# Editing an antibody Fv against a DUF370 protein

The target is a DUF370 domain-containing protein from Bacillota.

Target sequence: MFLHVGDDVVVSLKDLILILDLRSAAHAEATRTFLRRCAAEGRVLSGSEANAKSVVVTRDGVHYSPISSLTLMRRANLLRQALPGQLVW

Starting Fv, numbered sequentially along its heavy (H:) and light (L:) chains: VH: EVQLVESGGGLVQPGGSLRLSCAASGFTFSDYDMHWVRQAPGKGLEWVGWIEPYRGYTDYADSVKGRFTISADTSKNTAYLQMNSLRAEDTAVYYCARDDDDLDYWGQGTLVTVSS VL: DIQMTQSPSSLSASVGDRVTITCRASQDIRDFLAWYQQKPGKAPKLLIYSTSTLQSGVPSRFSGSGSGTDFTLTISSLQPEDFATYYCQQGSKFPWTFGQGTKVEIK

Predicted complex (target, then binder):
């Protein structure tokens, strides 16, 4: 099962760890630190921080997505109903 | 800038078929899920179905399963609702709507009347 | 299917009144609840998503609250342009379902 995360990018649900909401202030500092580390380590796999609403975190790295975390979570839930521990954040 | 324009509504006899179109502009069509919602005259809103245009996944309300088919042509930025075996209770205004944090943009609607 | 029950079905109110509309889901939908406004002859307009988040361009007199199965839309000071029908909608599980609507009329 594959999650479409924007443009021509899909992610296997098996590789999905979590979805970060870039518009939430509640975790902004920790999220910014994590993403800065990903960039420094060459683990930004796709997408642009410009206009991104969310970040899709996988076991191999992260994808910036123009699609909201709410929408991506709903897509993931619809594709896999039985995928436990799926979190937005 | 975001626009959705439905077309293809009209009068059709019971048992007939009709194809609705939803032309989209002002956004990356393949990134957003699309829904069809209908409203019978003087009644509330009823969800008809959904498509994820990039992957082509669909789902439908039980009342239309097997009779209606949702499709999309990403090269034309257009979603379609093929309606077969139409019944009088399918008479409604049909809206298409974009899903980005729920149904954030709707078309103007197109009226489908199923009558002898 | 998840049934959505709105209350009241209709109400009459004056400009400046505080209006409260409730929506109950037949099962837990977490915060996957949206509110729409519809005026006669027009398409619905999204007001609130995720229970309490205002859509861009929606006046701050609108607010939403609740969680799980019980949700509320509040208009703090009713304006002339707010006379319309309001629908709640759950987006937790297909088929998506709407409440039956609440018509807000001039008293």
């Amino acid at each position: 099962m594959f999650l479409h995360v924007g443009d021509d990018v899909v992610v296997s649900l098996k590789d999905l760890i979590l979805i970060l909401d870039l518009r939430s202030a509640a975790h902004a500092e920790a999220t910014r630190t994590f993403l800065r580390r990903c960039a420094a380590e060459g683990r930004v796999l796709s997408g642009s921080e410009a206009n991104a609403k969310s970040v899709v975190v996988t076991r191999d790295g992260v994808h910036y997505s123009p699609i909201s975390s709410l929408t991506l979570m709903r897509r993931a839930n619809l594709l896999r109903q039985a995928l436990p521990g799926q979190l937005v954040w | 800038e975001v626009q959705l324009v439905e077309s293809g509504g009209g009068l059709v006899q019971p048992g007939g078929s009709l194809r609705l179109s939803c032309a989209a502009s002002g956004f990356t069509f393949s990134d957003y899920d699309m829904h069809w919602v209908r409203q019978a005259p003087g009644k509330g809103l009823e969800w008809v179905g959904w498509i994820e245009p990039y992957r082509g996944y669909t789902d439908y309300a039980d009342s239309v399963k097997g009779r209606f088919t949702i499709s999309a042509d990403t090269s034309k930025n257009t979603a379609y609702l093929q309606m077969n075996s139409l019944r009088a209770e399918d008479t409604a205004v049909y809206y298409c709507a974009r899903d980005d944090d729920d149904l954030d943009y709707w078309g103007q609607g197109t009226l489908v009347t199923v009558s002898s | 299917d998840i049934q959505m029950t709105q209350s009241p079905s209709s109400l009459s109110a004056s400009v400046g009144d505080r209006v409260t509309i409730t929506c109950r889901a037949s099962q837990d939908i977490r915060d996957f609840l949206a509110w729409y406004q519809q005026k006669p002859g027009k398409a619905p307009k999204l007001l609130i998503y995720s229970t309490s988040t205002l859509q861009s361009g929606v006046p701050s007199r609108f607010s939403g609250s609740g969680s799980g199965t019980d949700f509320t839309l509040t208009i703090s000071s009713l304006q002339p342009e707010d006379f319309a029908t309001y629908y709640c909608q759950q987006g937790s599980k297909f088929p998506w379902t709407f409440g039956q609507g609440t018509k807000v009329e001039i008293k």

None of these binders has been made or tested, so every structure and binding effect is a computed prediction.

## Round 1: H:S30N and H:Y54S

The starting design is the first reference. Its H:Ser30 makes a backbone hydrogen bond to the target's His4, while H:Tyr54 rests against target His4, Asp8 and Val10.

With asparagine and serine in their places, the Fv is predicted to bind worse. No reliable bound structure emerges. Losing the aromatic ring is a plausible cause, though the two edits cannot be separated.

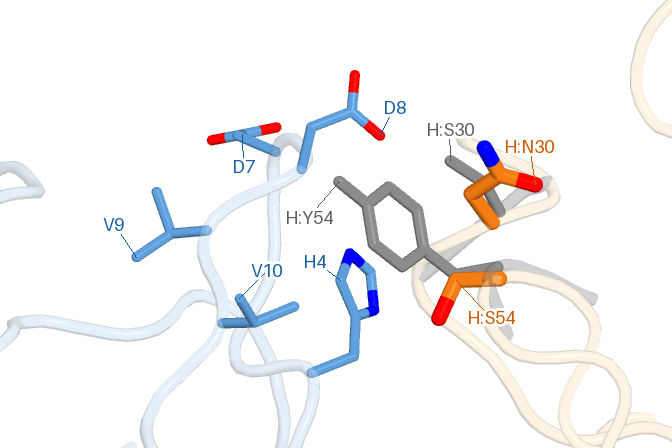
H:Y54S and H:S30N, with old side chains in gray, new ones in orange, and target residues including His4, Asp8 and Val10 in blue. The close-ups each come from a single predicted structure, whose polar contacts are dashed; the description keeps to bonds found in a majority of the models.

## Round 2: H:Y54D and L:F32M

This time H:Tyr54 becomes aspartate, and L:Phe32, which lies against target Leu70, becomes methionine.

The predicted effect is strongly negative, and the binding geometry is uncertain. An acid in place of the ring may both lose contact and repel target Asp8.

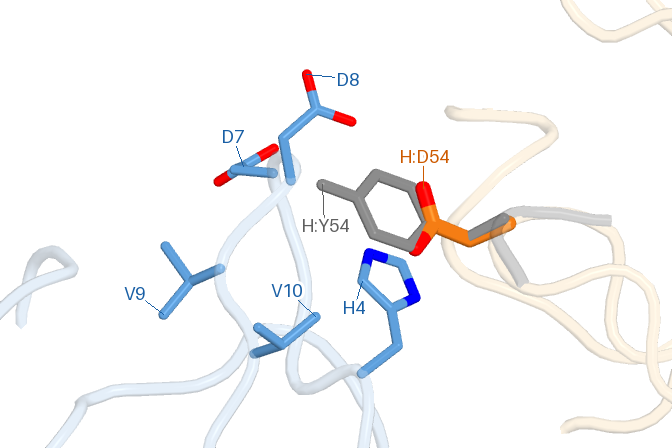
H:Y54D beside target His4, Asp7, Asp8 and Val10.

## Round 3: H:E52Q

H:Glu52, in CDR-H2, leans on target Arg75 without forming a salt bridge. Glutamine keeps its shape but removes the charge.

The edit is expected to enhance affinity, and this design becomes the reference. H:Gln52 touches the same arginine, so the contacts leave the gain unexplained. Perhaps a neutral amide is easier to bury here than an unpaired acid.

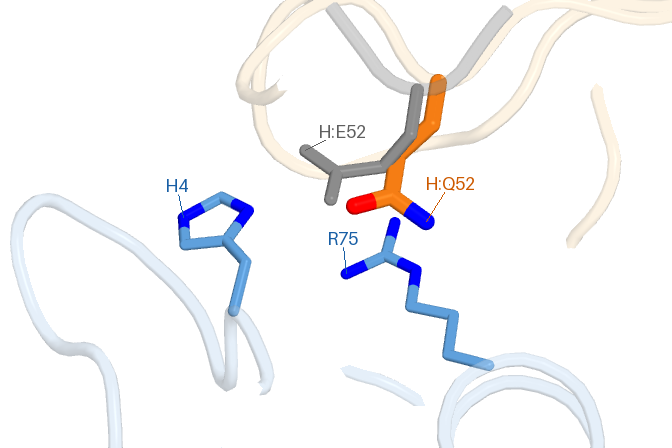
H:E52Q with target His4 and Arg75.

## Round 4: H:S30D and L:Y49L

In the new reference, H:Ser30 only grazes target His4, and the framework residue L:Tyr49 brushes target Arg23 and Leu70. They become aspartate and leucine.

The pair underperforms in silico and is dropped. H:Asp30 still grazes His4, L:Leu49 reaches only Leu70, and H:Asp101 gains contacts with target Leu70 and Thr71. The cost could come from the missing ring or from another acid near target Asp7 and Asp8.

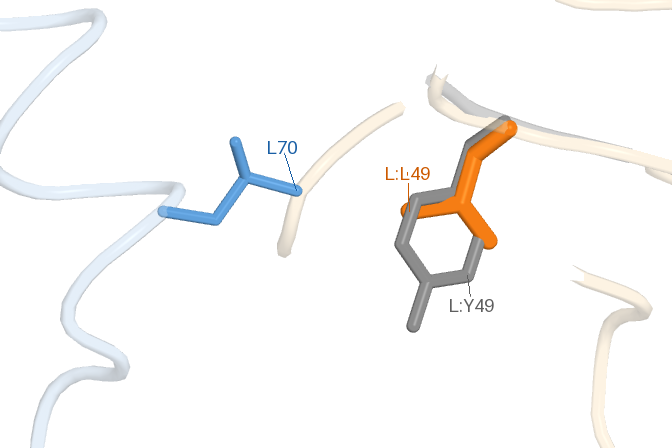
L:Y49L near target Leu70, with the old binder laid onto the new pose.

## Round 5: H:D33Q

Glutamine replaces H:Asp33, the CDR-H1 residue that forms a salt bridge with target Arg75.

This is predicted to diminish binding sharply, leaving no trustworthy pose. Unlike the acid removed in round 3, this one has a charged partner, and that pairing appears to matter.

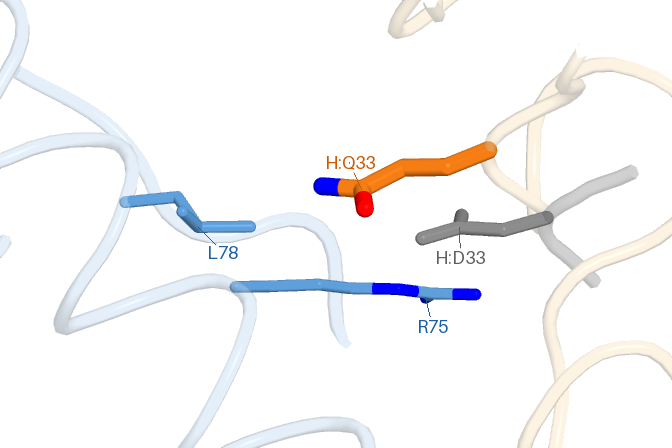
H:D33Q with target Arg75 and Leu78.

## Round 6: H:Y54F and H:Y57R

H:Tyr54, now against target His4 and Asp8, loses its hydroxyl. H:Tyr57, which contacts target Leu79, becomes arginine.

The design is predicted to bind far better and takes over as the reference. H:Phe54 sits against target His4 and Val10, while H:Arg57 finds no lasting partner. H:Tyr32 gains contact with target Ile67 and a hydrogen bond to the Pro66 backbone. H:Arg55 bonds to the backbone of target Phe2, and H:Gln52 leaves Arg75. A plain ring may suit the partly nonpolar patch and let neighboring residues settle, but either edit could be responsible.

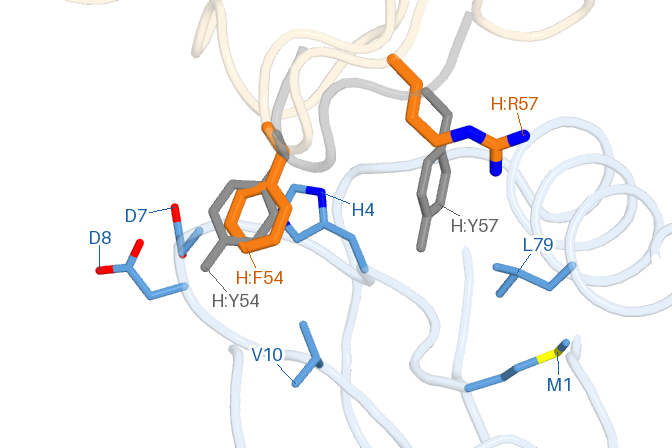
H:Y54F and H:Y57R with target His4, Asp8, Val10 and Leu79.

## Round 7: H:S30G and L:G91R

Glycine replaces H:Ser30 at the edge of target His4. Arginine replaces L:Gly91, whose backbone hydrogen bonds to target Arg74.

Together they are expected to reduce affinity greatly, and the Fv cannot be placed with confidence. A bulky positive side chain probably crowds and repels Arg74, although the new glycine may contribute.

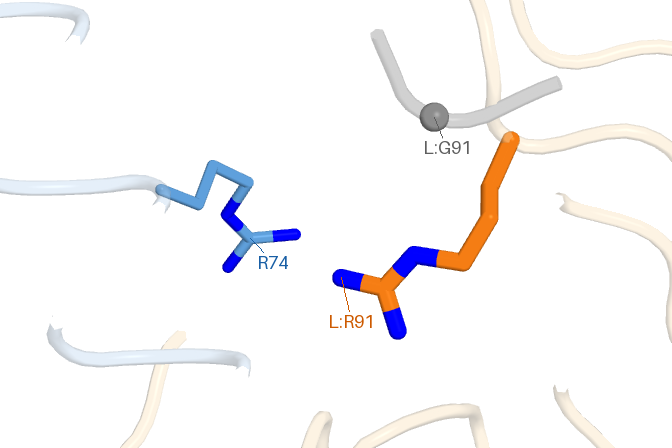
L:G91R next to target Arg74.

## Round 8: L:Y49N

L:Tyr49, in light contact with target Arg23 and Leu70, becomes asparagine.

The variant underperforms by a wide margin in silico. L:Asn49 only skims Leu70. H:Phe54 and H:Asp101 pick up contacts, but H:Tyr32 and H:Arg55 lose those gained in round 6. The tyrosine may help set the angle of the whole Fv on the target, which would also fit round 4.

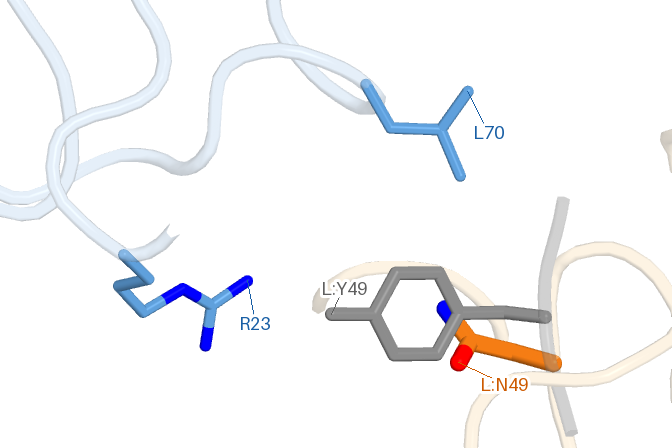
L:Y49N with target Arg23 and Leu70.

## Round 9: H:D99K and L:S50A

H:Asp99, on the fringe of target Thr71 and Arg74, becomes lysine. L:Ser50, just within reach of target Leu70, becomes alanine.

The Fv is predicted to bind much worse, with no dependable pose. The likelier culprit is the charge reversal, which puts a positive group near Arg74.

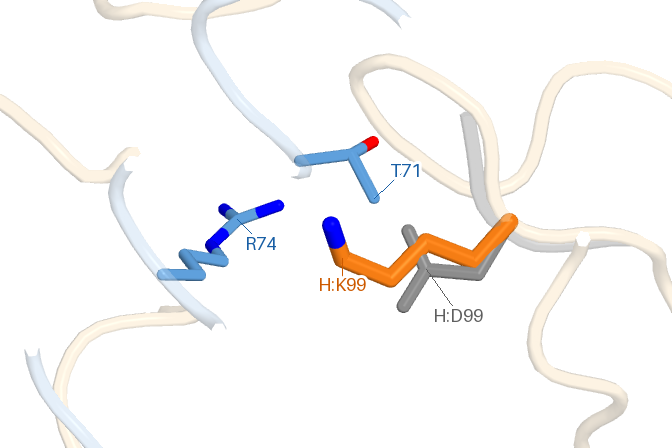
H:D99K near target Thr71 and Arg74, with the variant laid onto the earlier design's pose.

## Round 10: H:S30K and L:F32L

H:Ser30, still grazing target His4, becomes lysine. L:Phe32, which presses against target Leu70 and Arg74, becomes leucine.

The predicted effect is positive, and both edits join the reference. H:Lys30 lies along target Asp7 and forms a salt bridge with Asp8. L:Leu32 meets its neighbors only lightly, and H:Asp101 loses a backbone hydrogen bond to target Thr71. The new charge pair plausibly outweighs these losses, though neither edit is tried alone.

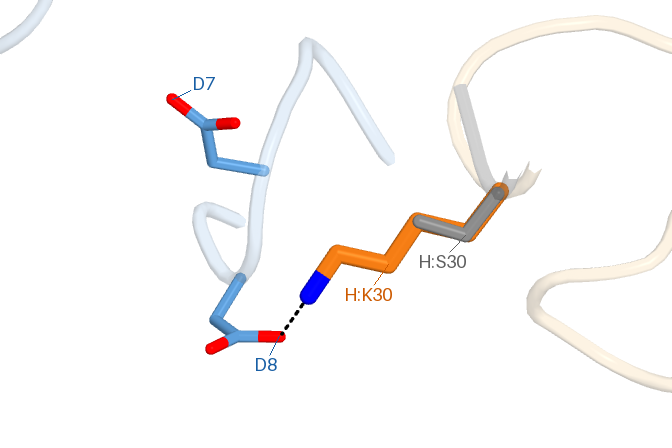
H:S30K with target Asp7 and Asp8.

## Round 11: H:D33Y and L:Y49D

Tyrosine replaces H:Asp33, the partner of target Arg75, and aspartate replaces L:Tyr49 beside target Arg23 and Leu70.

These edits are predicted to diminish binding severely, and no convincing complex results. Both positions have already been sensitive to single edits, so each may share the blame.

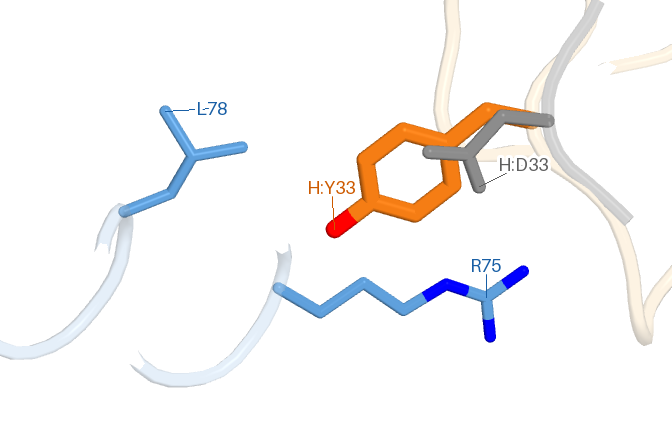
H:D33Y beside target Arg75 and Leu78.

## Round 12: H:D100E and H:D101T

In CDR-H3, H:Asp100 forms a salt bridge with target Lys53 and hydrogen bonds with Ser68 and Thr71. H:Asp101 pairs with target Arg23 and also bonds to Ser68. They become glutamate and threonine.

The predicted effect is large and negative. H:Glu100 keeps the salt bridge but holds Ser68 and Thr71 only through its backbone. H:Thr101 makes only faint contacts, and H:Tyr32 lets go of target Pro66 and Ile67. Glutamate seems too long for this network, and threonine has no charge to offer Arg23.

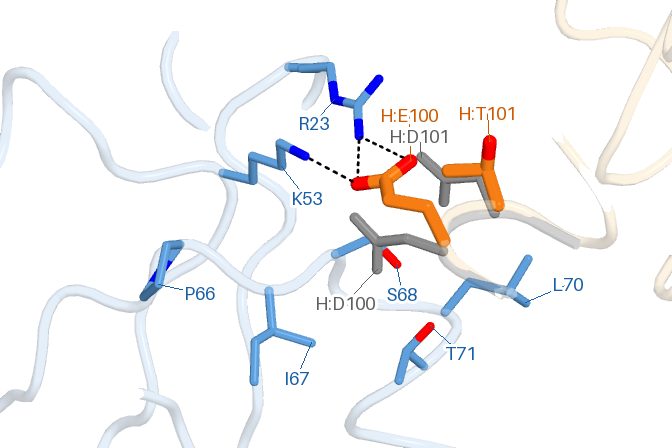
H:D100E and H:D101T among target Arg23, Lys53, Ser68 and Thr71.

## Round 13: H:D104M

Methionine replaces H:Asp104, which scarcely reaches target Lys53.

Predicted binding is essentially unchanged, so the reference stays. H:Met104 has no consistent contact with the target, suggesting that this position adds little to the interface.

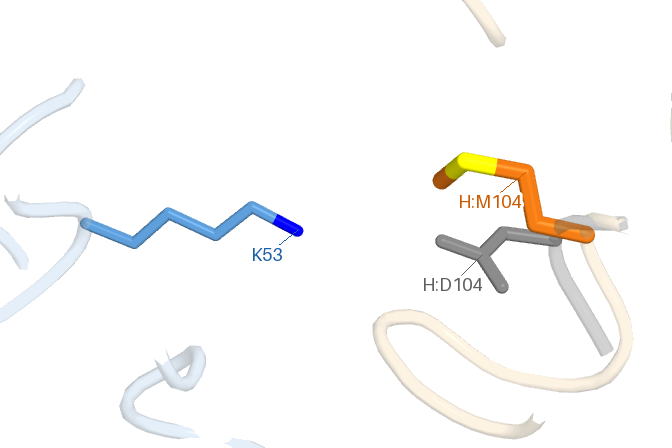
H:D104M with target Lys53.

## Round 14: H:D102N

H:Asp102 forms a salt bridge with target Arg74. Asparagine is nearly the same size but neutral.

The swap is expected to reduce affinity substantially. H:Asn102 disengages, H:Asp33 picks up Arg74, and H:Gln52 returns to target Arg75. H:Tyr32 trades target Pro66 and Ile67 for Lys53, while H:Asp100 loses its bond to the Ser68 backbone. The charge apparently anchors the surrounding arrangement too.

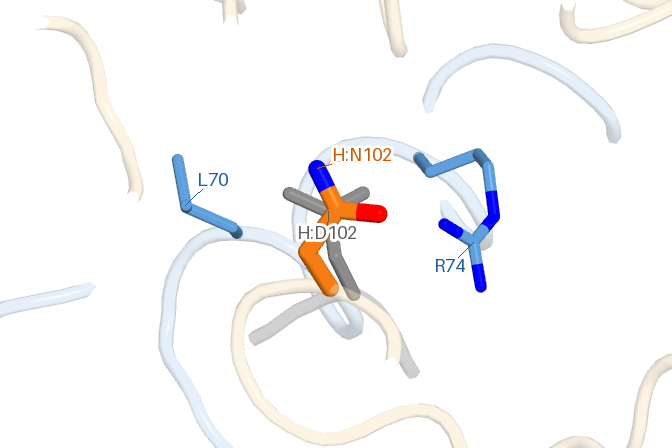
H:D102N with target Leu70 and Arg74.

## Round 15: H:D33N and L:Y49N

Asparagine replaces both H:Asp33, paired with target Arg75, and L:Tyr49, next to target Arg23 and Leu70.

In silico, the design underperforms badly, and its pose is unresolved. That fits a need for charge at H:Asp33, but L:Y49N carries a large penalty alone and could account for the result.

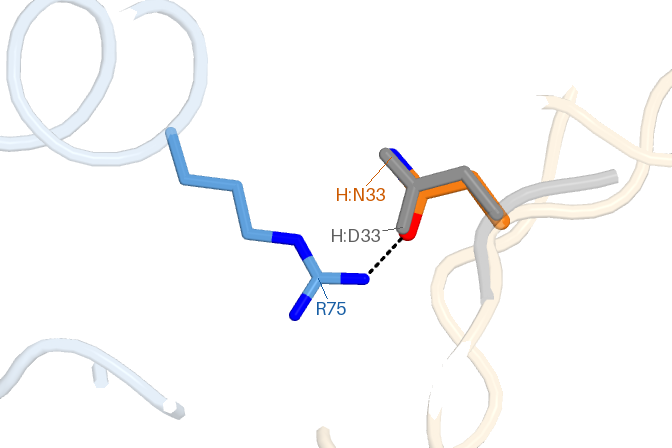
H:D33N beside target Arg75.

## Round 16: H:D100S and L:R30Q

H:Asp100, which links target Lys53, Ser68 and Thr71, shrinks to serine. L:Arg30, which has no regular target contact, becomes glutamine.

This variant is predicted to bind worse. H:Ser100 has a hydrogen bond to Lys53 in place of the salt bridge and holds Ser68 and Thr71 only by its backbone. H:Tyr32 again loses target Pro66 and Ile67. Since L:Gln30 also lacks a partner, the heavy-chain edit is the more probable cause.

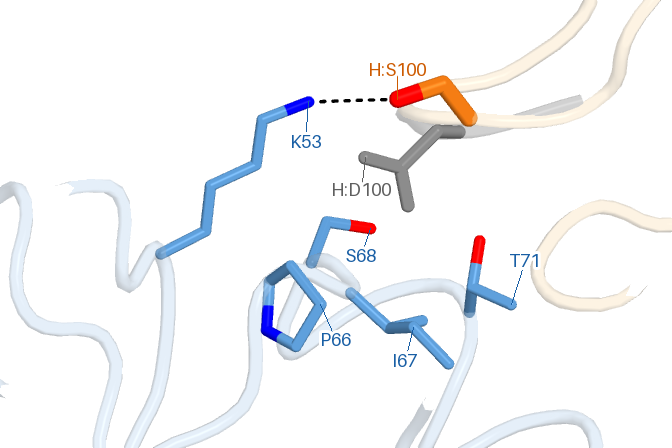
H:D100S with target Lys53, Pro66, Ile67, Ser68 and Thr71.

## The resulting design

The best design is the reference from round 10, carrying H:S30K, H:E52Q, H:Y54F, H:Y57R and L:F32L. It is predicted to bind far better than the start, with a confidently modelled interface.

Final sequence: VH: EVQLVESGGGLVQPGGSLRLSCAASGFTFKDYDMHWVRQAPGKGLEWVGWIQPFRGRTDYADSVKGRFTISADTSKNTAYLQMNSLRAEDTAVYYCARDDDDLDYWGQGTLVTVSS VL: DIQMTQSPSSLSASVGDRVTITCRASQDIRDLLAWYQQKPGKAPKLLIYSTSTLQSGVPSRFSGSGSGTDFTLTISSLQPEDFATYYCQQGSKFPWTFGQGTKVEIK

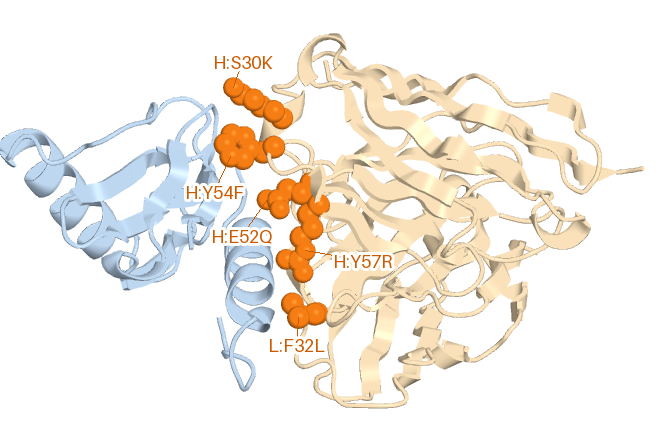
The whole final complex, with the target in pale blue, the binder in pale orange, and side chains that differ from the start as orange spheres.

## What this target wants from a binder

The predictions favor aspartates facing the target's basic residues: H:Asp33 with Arg75, H:Asp100 with Lys53, H:Asp101 with Arg23, and H:Asp102 with Arg74. Single edits support H:Asp33 and H:Asp102, while the evidence for the other two comes from paired edits. Where an acid lacks a salt bridge, a neutral residue can do better, as H:Gln52 does.

Near the target's N-terminus, the favored design sets a nonpolar ring, H:Phe54, against His4 and Val10, and a positive side chain, H:Lys30, beside Asp7 and Asp8. Both arrive alongside another edit. Along the target's helix, H:Arg57 bonds to the Leu78 backbone in the final model, and the unedited H:Trp50 and L:Trp96 cover Leu78 and Arg74.

The predictions argue against neutralizing the paired aspartates, resizing H:Asp100, removing the ring of H:Phe54, or adding positive charge near target Arg74 at L:Gly91 or H:Asp99. They also favor keeping L:Tyr49, which seems to matter more than its slight contact suggests.